The starting design was a 79-residue minibinder modelled against the endolytic peptidoglycan transglycosylase RlpA from an unclassified Roseomonas.

Target sequence: MAVPAVLALGLVLASCGPRTPPVAPTPAVYTIGQPYSMGGLWSYPREDYGLAETGLATVLPGTGDGRRTADGETYDPALLTAQHRTLQLPAILRVTNLENGRSLSVRVNDRGPQDPGRVIGLSPRAAELLGIARGRPAQVRIEVEAEPSRALAASLARAPGEMPVS

Starting binder: MEFDDEYYVEEYSFEISDGKWRLYTVEVPADAEDSDAEEVIERVAEENGIEDYELVQEGILELSDETVRLIIFRERVED

Predicted complex (target, then binder):
Amino acid sequence: MAVPAVLALGLVLASCGPRTPPVAPTPAVYTIGQPYSMGGLWSYPREDYGLAETGLATVLPGTGDGRRTADGETYDPALLTAQHRTLQLPAILRVTNLENGRSLSVRVNDRGPQDPGRVIGLSPRAAELLGIARGRPAQVRIEVEAEPSRALAASLARAPGEMPVS
Amino acid sequence: MEFDDEYYVEEYSFEISDGKWRLYTVEVPADAEDSDAEEVIERVAEENGIEDYELVQEGILELSDETVRLIIFRERVED
């Protein structure tokens, strides 16, 4: 009498059911890009999994109109995303509001902000969760989360001609 | 800020080449097991009549006295 038949019935119990469905693949292309000018400032994108900066945050527009981000995503104000002038895209950042101590993980997927006095542009949803009011810049610390960022980059196609700096 | 709800719904539409979307954000304790998080997502989908959805992002929000895991999923919306 085969024990294997009993084991096959055990699979019906959905022991695999208690898993969160996988997050859909990010519709992005790994991007560094060429030096560029924005807001009167030249920026030199480069791979930097150790980046940490302090500065002022700004809040990005609250409307999504189908605009593409620099890594090829569609800008979506309800997602937890950000602009940064030089990081590899996409990257995972931890953003800490230094005024209230809240911190949040976000995906950097775009270039900017235009104002050189700002270190990061936050989606309206990310800003709301961090307690950052529109029109009132807040002091933040941003830190690349290296392991999640490397994992994300490894899952993506690379833009033609990109040469990651390591 | 304290979280009183297990989830909240933000509906907005944006148009890309493949249509319009509605987003949902689920908030669970950061130490919740994946099975508990999945149960909440499935309940939200059932309560909102969602047959097909995809998870698009997860995030970790740290507050002064708790850490929350955010799970964002979306459904396609008819025009």

The binder's third strand ran alongside a target strand, with Ile60 and Glu62 making backbone hydrogen bonds to the target's Ser105 and Ser103. Binder residues Tyr12, Phe14, Leu23, Gln57 and Ile72 covered the target loop from Asp76 to Leu80, while the binder's Glu10 formed a salt bridge with the target's helical Arg125. All structures and binding outcomes here came from computation, not experiment.

## Variant 1

With D34M, E38W, E62D and I72V, predicted binding was essentially unchanged. The binder's shorter Asp62 kept the backbone pairing with target Ser103 but lost the side-chain hydrogen bond, and Val72 gave up most of the packing on the target's Leu79 and Leu80. The binder's new Trp38 rested on target Pro21, so gains may have offset losses. The starting design remained the running best.

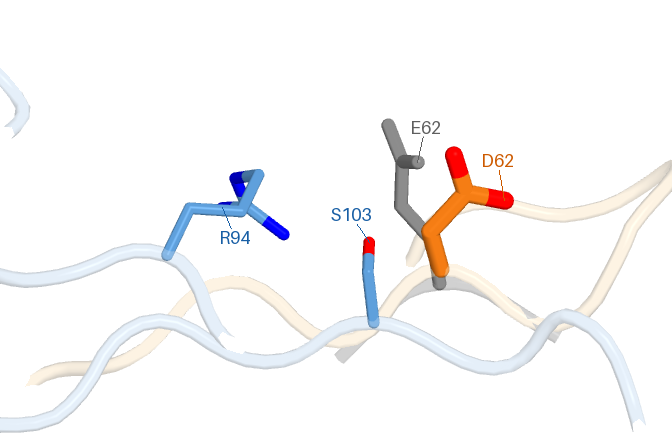
E62D beside the target's Arg94 and Ser103, with the old side chain gray, the new one orange and target residues blue. Here and below, any dashes link polar atoms that lie close in one sampled model; the text counts only contacts that most of the models share.

## Variant 2

Y8F, A37F, E38S and L61F were predicted to impair binding severely, and no reliable complex emerged. Of the replaced binder residues, only Leu61 had been well engaged, against the target's Leu104 and Leu129. A rigid ring may not have fitted there, although the other replacements could also have been responsible.

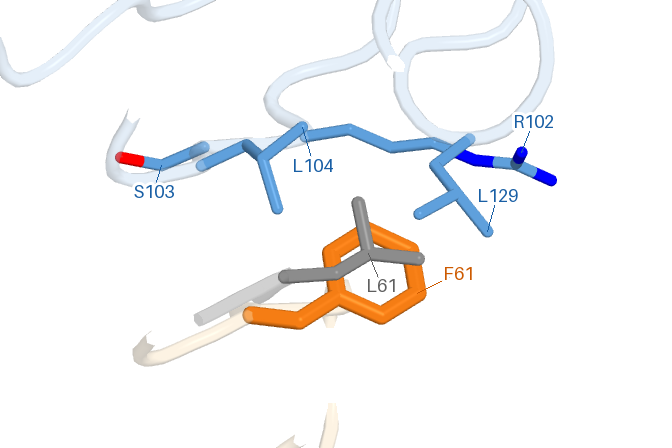
L61F with the target's Arg102, Ser103, Leu104 and Leu129.

## Variant 3

Y12W, F14E, E38D and I72T left the modelled interaction about as strong as before. Binder positions 12, 14 and 72 lost most or all of their packing on the target's Asp76 to Leu80 loop, while the binder's Asp38 gained a salt bridge with target Arg19. That charge pair perhaps compensated, but nothing was carried forward.

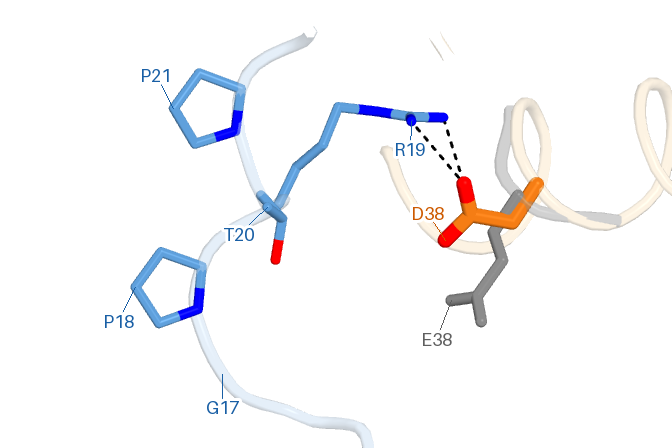
E38D near the target's Pro18, Arg19, Thr20 and Pro21.

## Variant 4

Predicted binding was weaker with F14Q, S35E, Q57G and I60T. The binder's Thr60 preserved the backbone bonds at that position, and Gln14 still lay on target Asp76. The clearest loss was at binder position 57, where glycine could neither pack on target Leu80 nor hydrogen-bond to its backbone, a plausible cause of the decline.

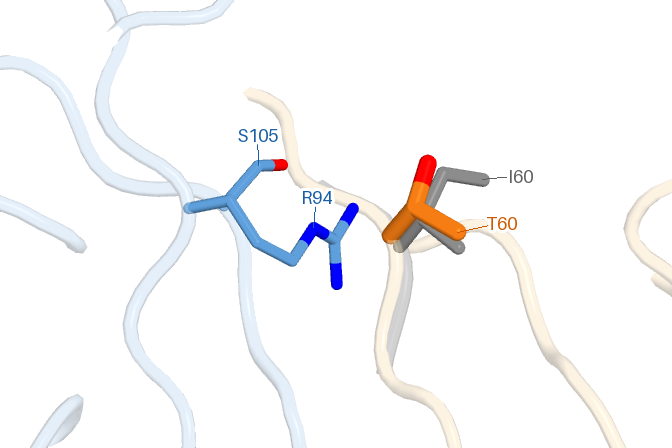
I60T next to the target's Arg94 and Ser105.

## Variant 5

E15S, E38R, Q57P and I72E were expected to hurt badly, and the binder could not be placed with confidence. Proline removed the binder's Gln57 side chain and put a poor strand former in the third strand. Glutamate introduced a charge where the binder's Ile72 had met the target's Leu79 and Leu80. Either could have disrupted that patch.

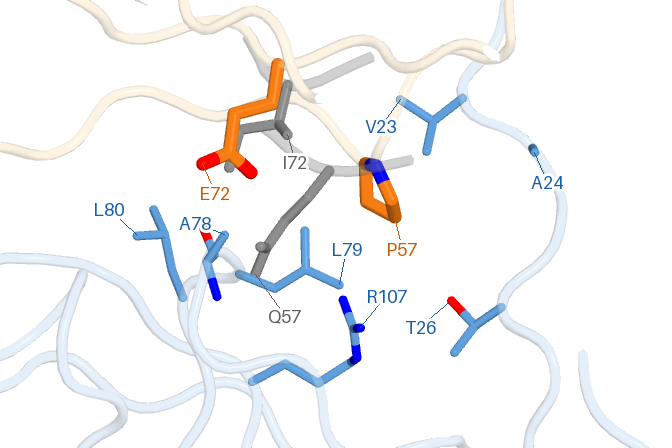
Q57P and I72E laid onto the earlier design's pose, near the target's Ala78, Leu79 and Leu80.

## Variant 6

The modelled interaction became far weaker with Y12L, E38D, V56H and E58D, leaving no dependable pose. The binder's Tyr12 had packed on target Ala78, but the other replaced residues had only grazed the target, so the old contacts explained little. Exchanging valine and glutamate for histidine and aspartate may have unsettled the binder's third strand.

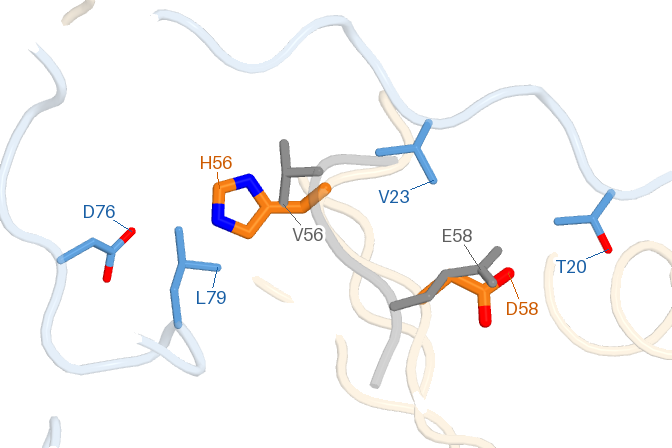
V56H and E58D laid onto the earlier design's pose, with the target's Thr20, Val23, Asp76 and Leu79.

## Variant 7

For E10M, F14W, E15R and G59L, predicted binding was sharply reduced and the binder's placement was uncertain. Methionine could not reproduce the salt bridge from the binder's Glu10 to target Arg125. Leucine also added bulk where the binder's Gly59 had lain close to the target's Leu80 and Ser105, possibly crowding the paired strands.

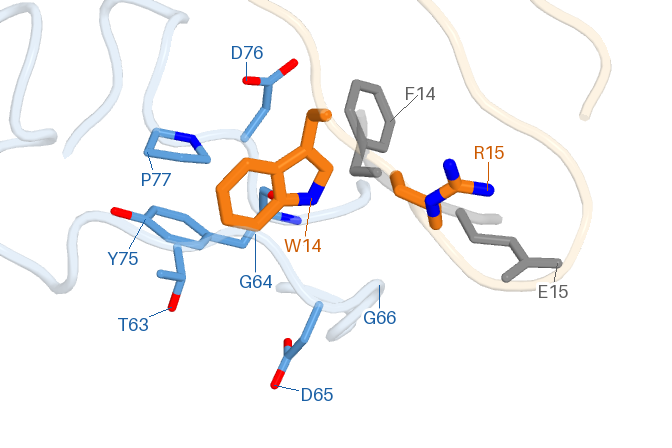
F14W and E15R laid onto the earlier design's pose, near the target's Gly64, Asp65, Asp76 and Pro77.

## Variant 8

Y12K alone made no appreciable difference to predicted binding. The binder's Tyr12 had packed on target Ala78, whereas lysine only brushed target Glu128, without forming a salt bridge. The ring therefore seemed dispensable, and the starting design was still the running best.

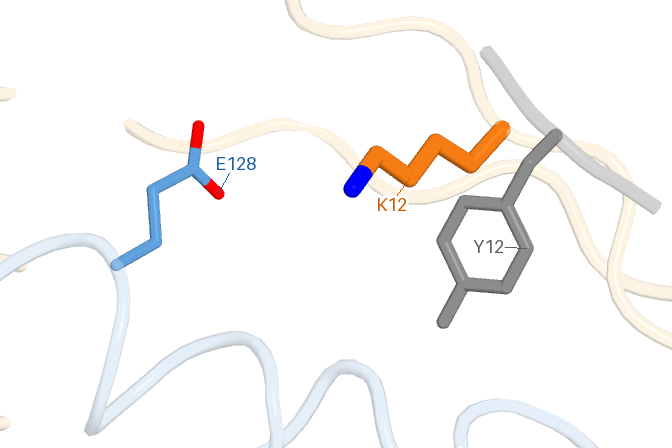
Y12K and the target's Glu128, with the old binder laid onto the new pose.

## Variant 9

L23Y, T25D, D52E and G59S were predicted to improve binding, and this variant became the running best. The binder's Tyr23 kept the leucine's packing on target Ala78 and added a hydrogen bond to target Asp76. Its Asp25, replacing an unengaged threonine, formed a salt bridge with target Arg125, and its small Ser59 hydrogen-bonded to the backbone of target Ser105. Glu52 of the binder made no lasting contact. The new polar pairings plausibly helped, but they arrived together in a shifted pose, so none could be singled out.

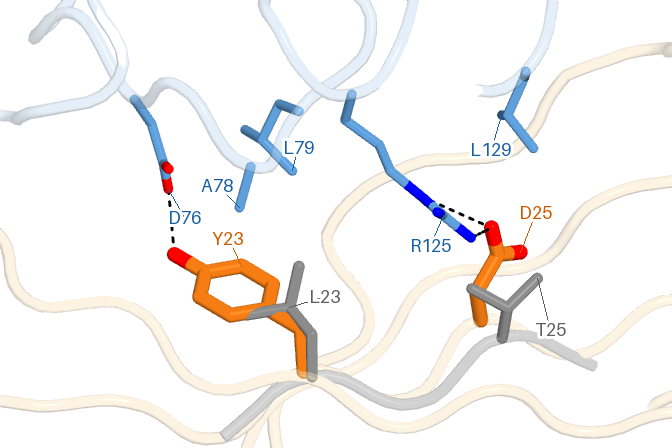
L23Y and T25D with the target's Asp76, Ala78 and Arg125, the old binder laid onto the new pose.

## Variant 10

Y12E, I16V, E47R and L61Q weakened predicted binding. The binder's Tyr12 had by now been contacting the target's Ala78 and Arg125, and glutamate held neither. The binder's Gln61 still packed on target Leu104 and bonded to the backbone of target Ser105, but its Ser59 lost its own bond there. A polar amide may have suited this leucine-lined site less well.

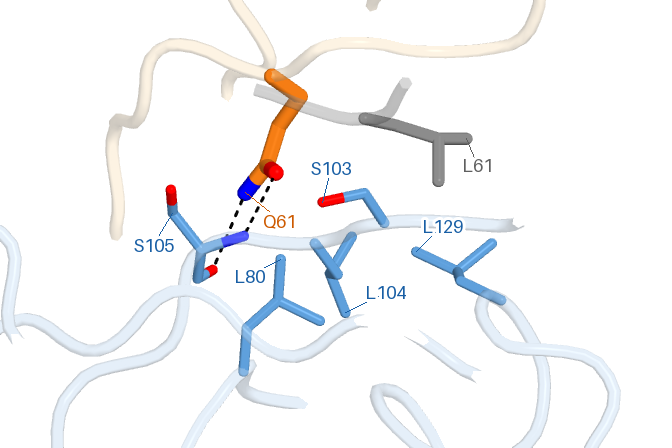
L61Q among the target's Leu80, Leu104, Ser105 and Leu129.

## Variant 11

Predicted binding was much weaker with E42Y, L55F, Q57W and I72N. The binder's Phe55 packed on the target's Pro21 and Pro22, and its Trp57 still covered target Leu79 and Leu80, though its hydrogen bond moved from the backbone of Leu80 to that of Ala78. The binder's Asn72 no longer reached target Leu80, and as the pose shifted its Tyr23 lost the bond to target Asp76. The added rings apparently could not make up for these losses.

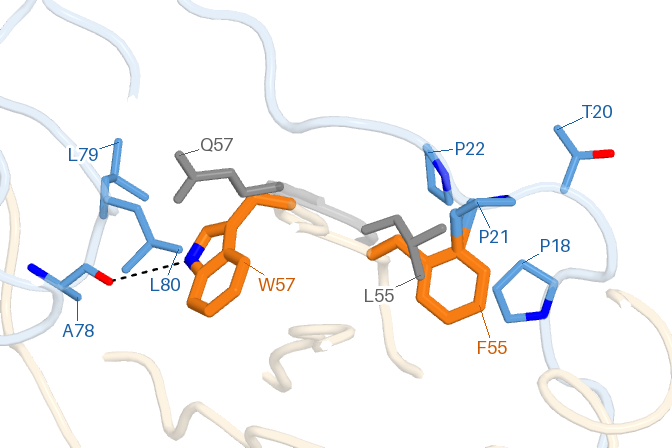
Q57W and L55F with the target's Pro21, Pro22, Ala78, Leu79 and Leu80.

## Variant 12

The modelled interaction grew stronger with I16F, E27F, S35E and V56M, which were all carried into a new running best. The binder's Phe16 packed on the target's Asp76 and Pro77, where isoleucine had met Gly64. Its Phe27 replaced an unengaged glutamate and settled on target Leu129. Binder Met56 maintained the contact with target Leu79, and binder Glu35 had no steady partner. The binder's Leu61 and Ile72 also regained target Leu129 and Leu79, respectively, so broader nonpolar packing was a likely explanation.

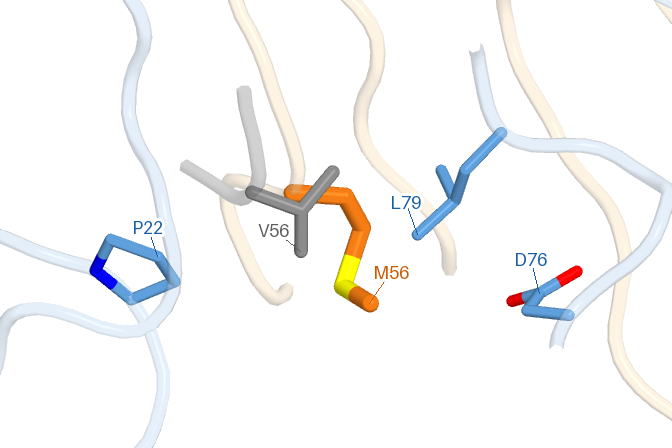
V56M near the target's Pro22, Asp76 and Leu79.

## Variant 13

On its own, Y23R was predicted to impair binding. The binder's Tyr23 had hydrogen-bonded to target Asp76 while packing on both that residue and Ala78. Arginine made a salt bridge with the same aspartate but lost the packing, and neighbouring contacts loosened as the pose moved. This site seemed to favor a ring with a polar tip over a complementary charge.

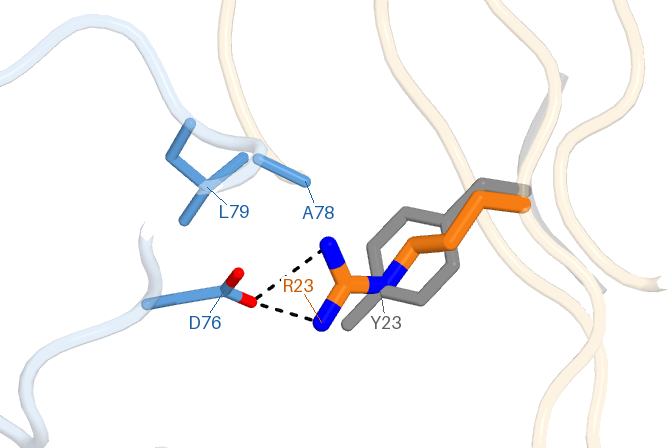
Y23R with the target's Asp76, Ala78 and Leu79, the old binder laid onto the new pose.

## Variant 14

Predicted binding was about the same after E54Q, which was not kept. The binder's Glu54 had rested on target Val23, and glutamine made only a glancing contact there. Neither the charge nor this peripheral packing appeared to matter much.

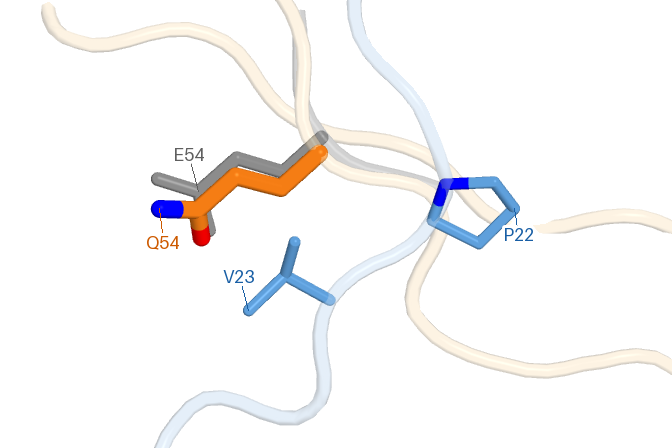
E54Q beside the target's Pro22 and Val23.

## Variant 15

The single replacement Y12Q was expected to help, and it gave the next running best. The binder's Tyr12 had packed on target Ala78 and hydrogen-bonded to its backbone, while glutamine merely skimmed the target's Arg125 and Glu128. The contacts did not explain the gain, which may have come from the accompanying shift in pose.

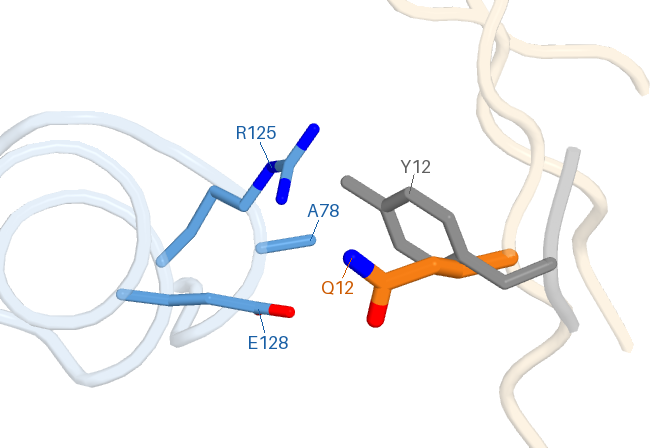
Y12Q with the target's Ala78, Arg125 and Glu128.

## Variant 16

F16K, E54M, L55Y and L63W reduced predicted binding. The binder's Lys16 gained a salt bridge with target Asp76 but lost the phenylalanine's packing on target Pro77. Binder Tyr55 picked up target Pro22, and binder Trp63 lay on target Arg102 as leucine had. The salt bridge from the binder's Glu62 to target Arg94 also disappeared, and these losses may have outweighed the additions.

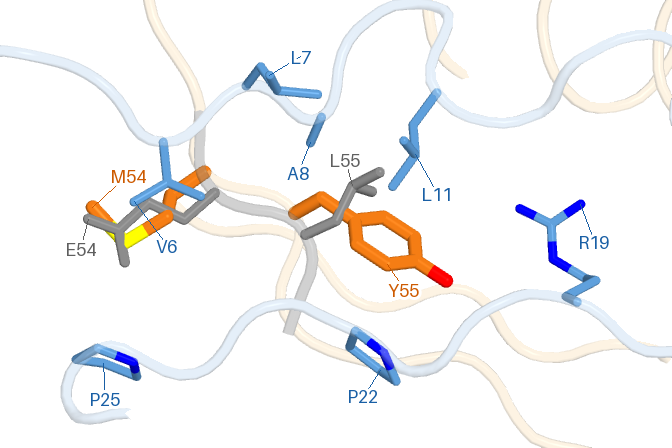
L55Y and E54M near the target's Arg19, Pro22 and Pro25.

## Variant 17

With E10F, Q12N, S59H and L70F, predicted binding fell steeply, and no trustworthy pose was found. Phenylalanine removed the charge that had paired the binder's Glu10 with target Arg125, and histidine put a ring where its Ser59 had bonded to the backbone of target Ser105. Variant 7 had altered both positions with a similar result, so their effects could not be separated.

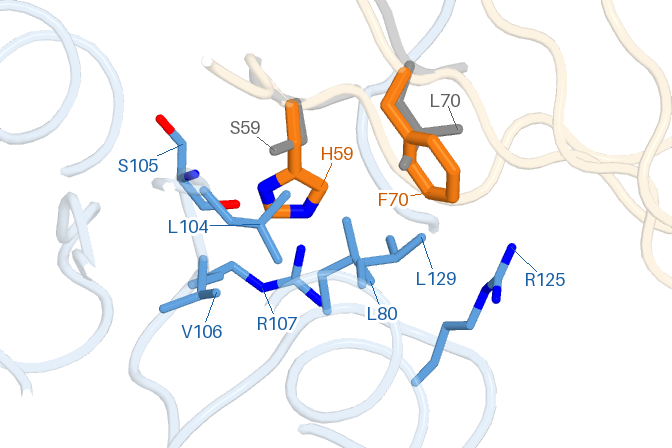
S59H and L70F laid onto the earlier design's pose, near the target's Leu80, Ser105, Arg125 and Leu129.

## The final design and the target's preferences

Variant 15 was the overall best, with a confidently modelled interface and far stronger predicted binding than the start. It carried Y12Q, I16F, L23Y, T25D, E27F, S35E, D52E, V56M and G59S.

Final binder: MEFDDEYYVEEQSFEFSDGKWRYYDVFVPADAEDEDAEEVIERVAEENGIEEYELMQESILELSDETVRLIIFRERVED

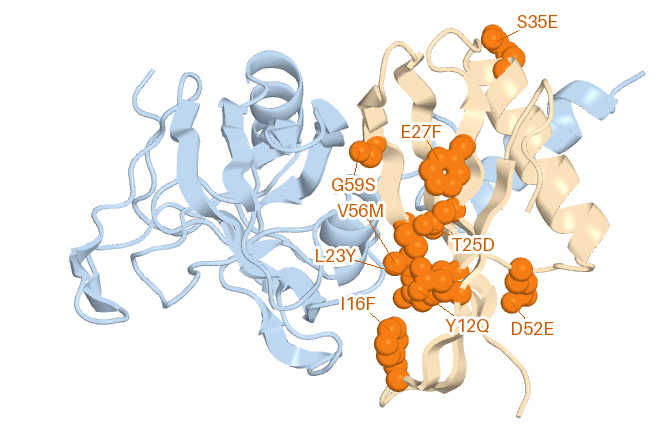
The whole final complex, with the target pale blue, the binder pale orange and side chains that differ from the start as orange spheres.

The predictions favored a binder strand paired through positions 60 and 62 with the target's Ser105 and Ser103, with a small serine at 59 and leucine at 61 against target Leu104. Over the target's Asp76 to Leu80 loop, they favored binder rings at 16 and 23, nonpolar side chains at 56 and 72, and Gln57 bonding to the backbone. On the target helix, the binder's acidic Glu10 and Asp25 met Arg125, and its Phe27 covered Leu129. Much of this rested on grouped replacements, and only the preferences for tyrosine over arginine at binder position 23 and glutamine over tyrosine at 12 were isolated.

The predictions argued against trading ring packing for a salt bridge to target Asp76. More tentatively, they disfavored bulk at binder position 59, loss of the acid at 10, and replacement of the binder's Gln57 or Leu61.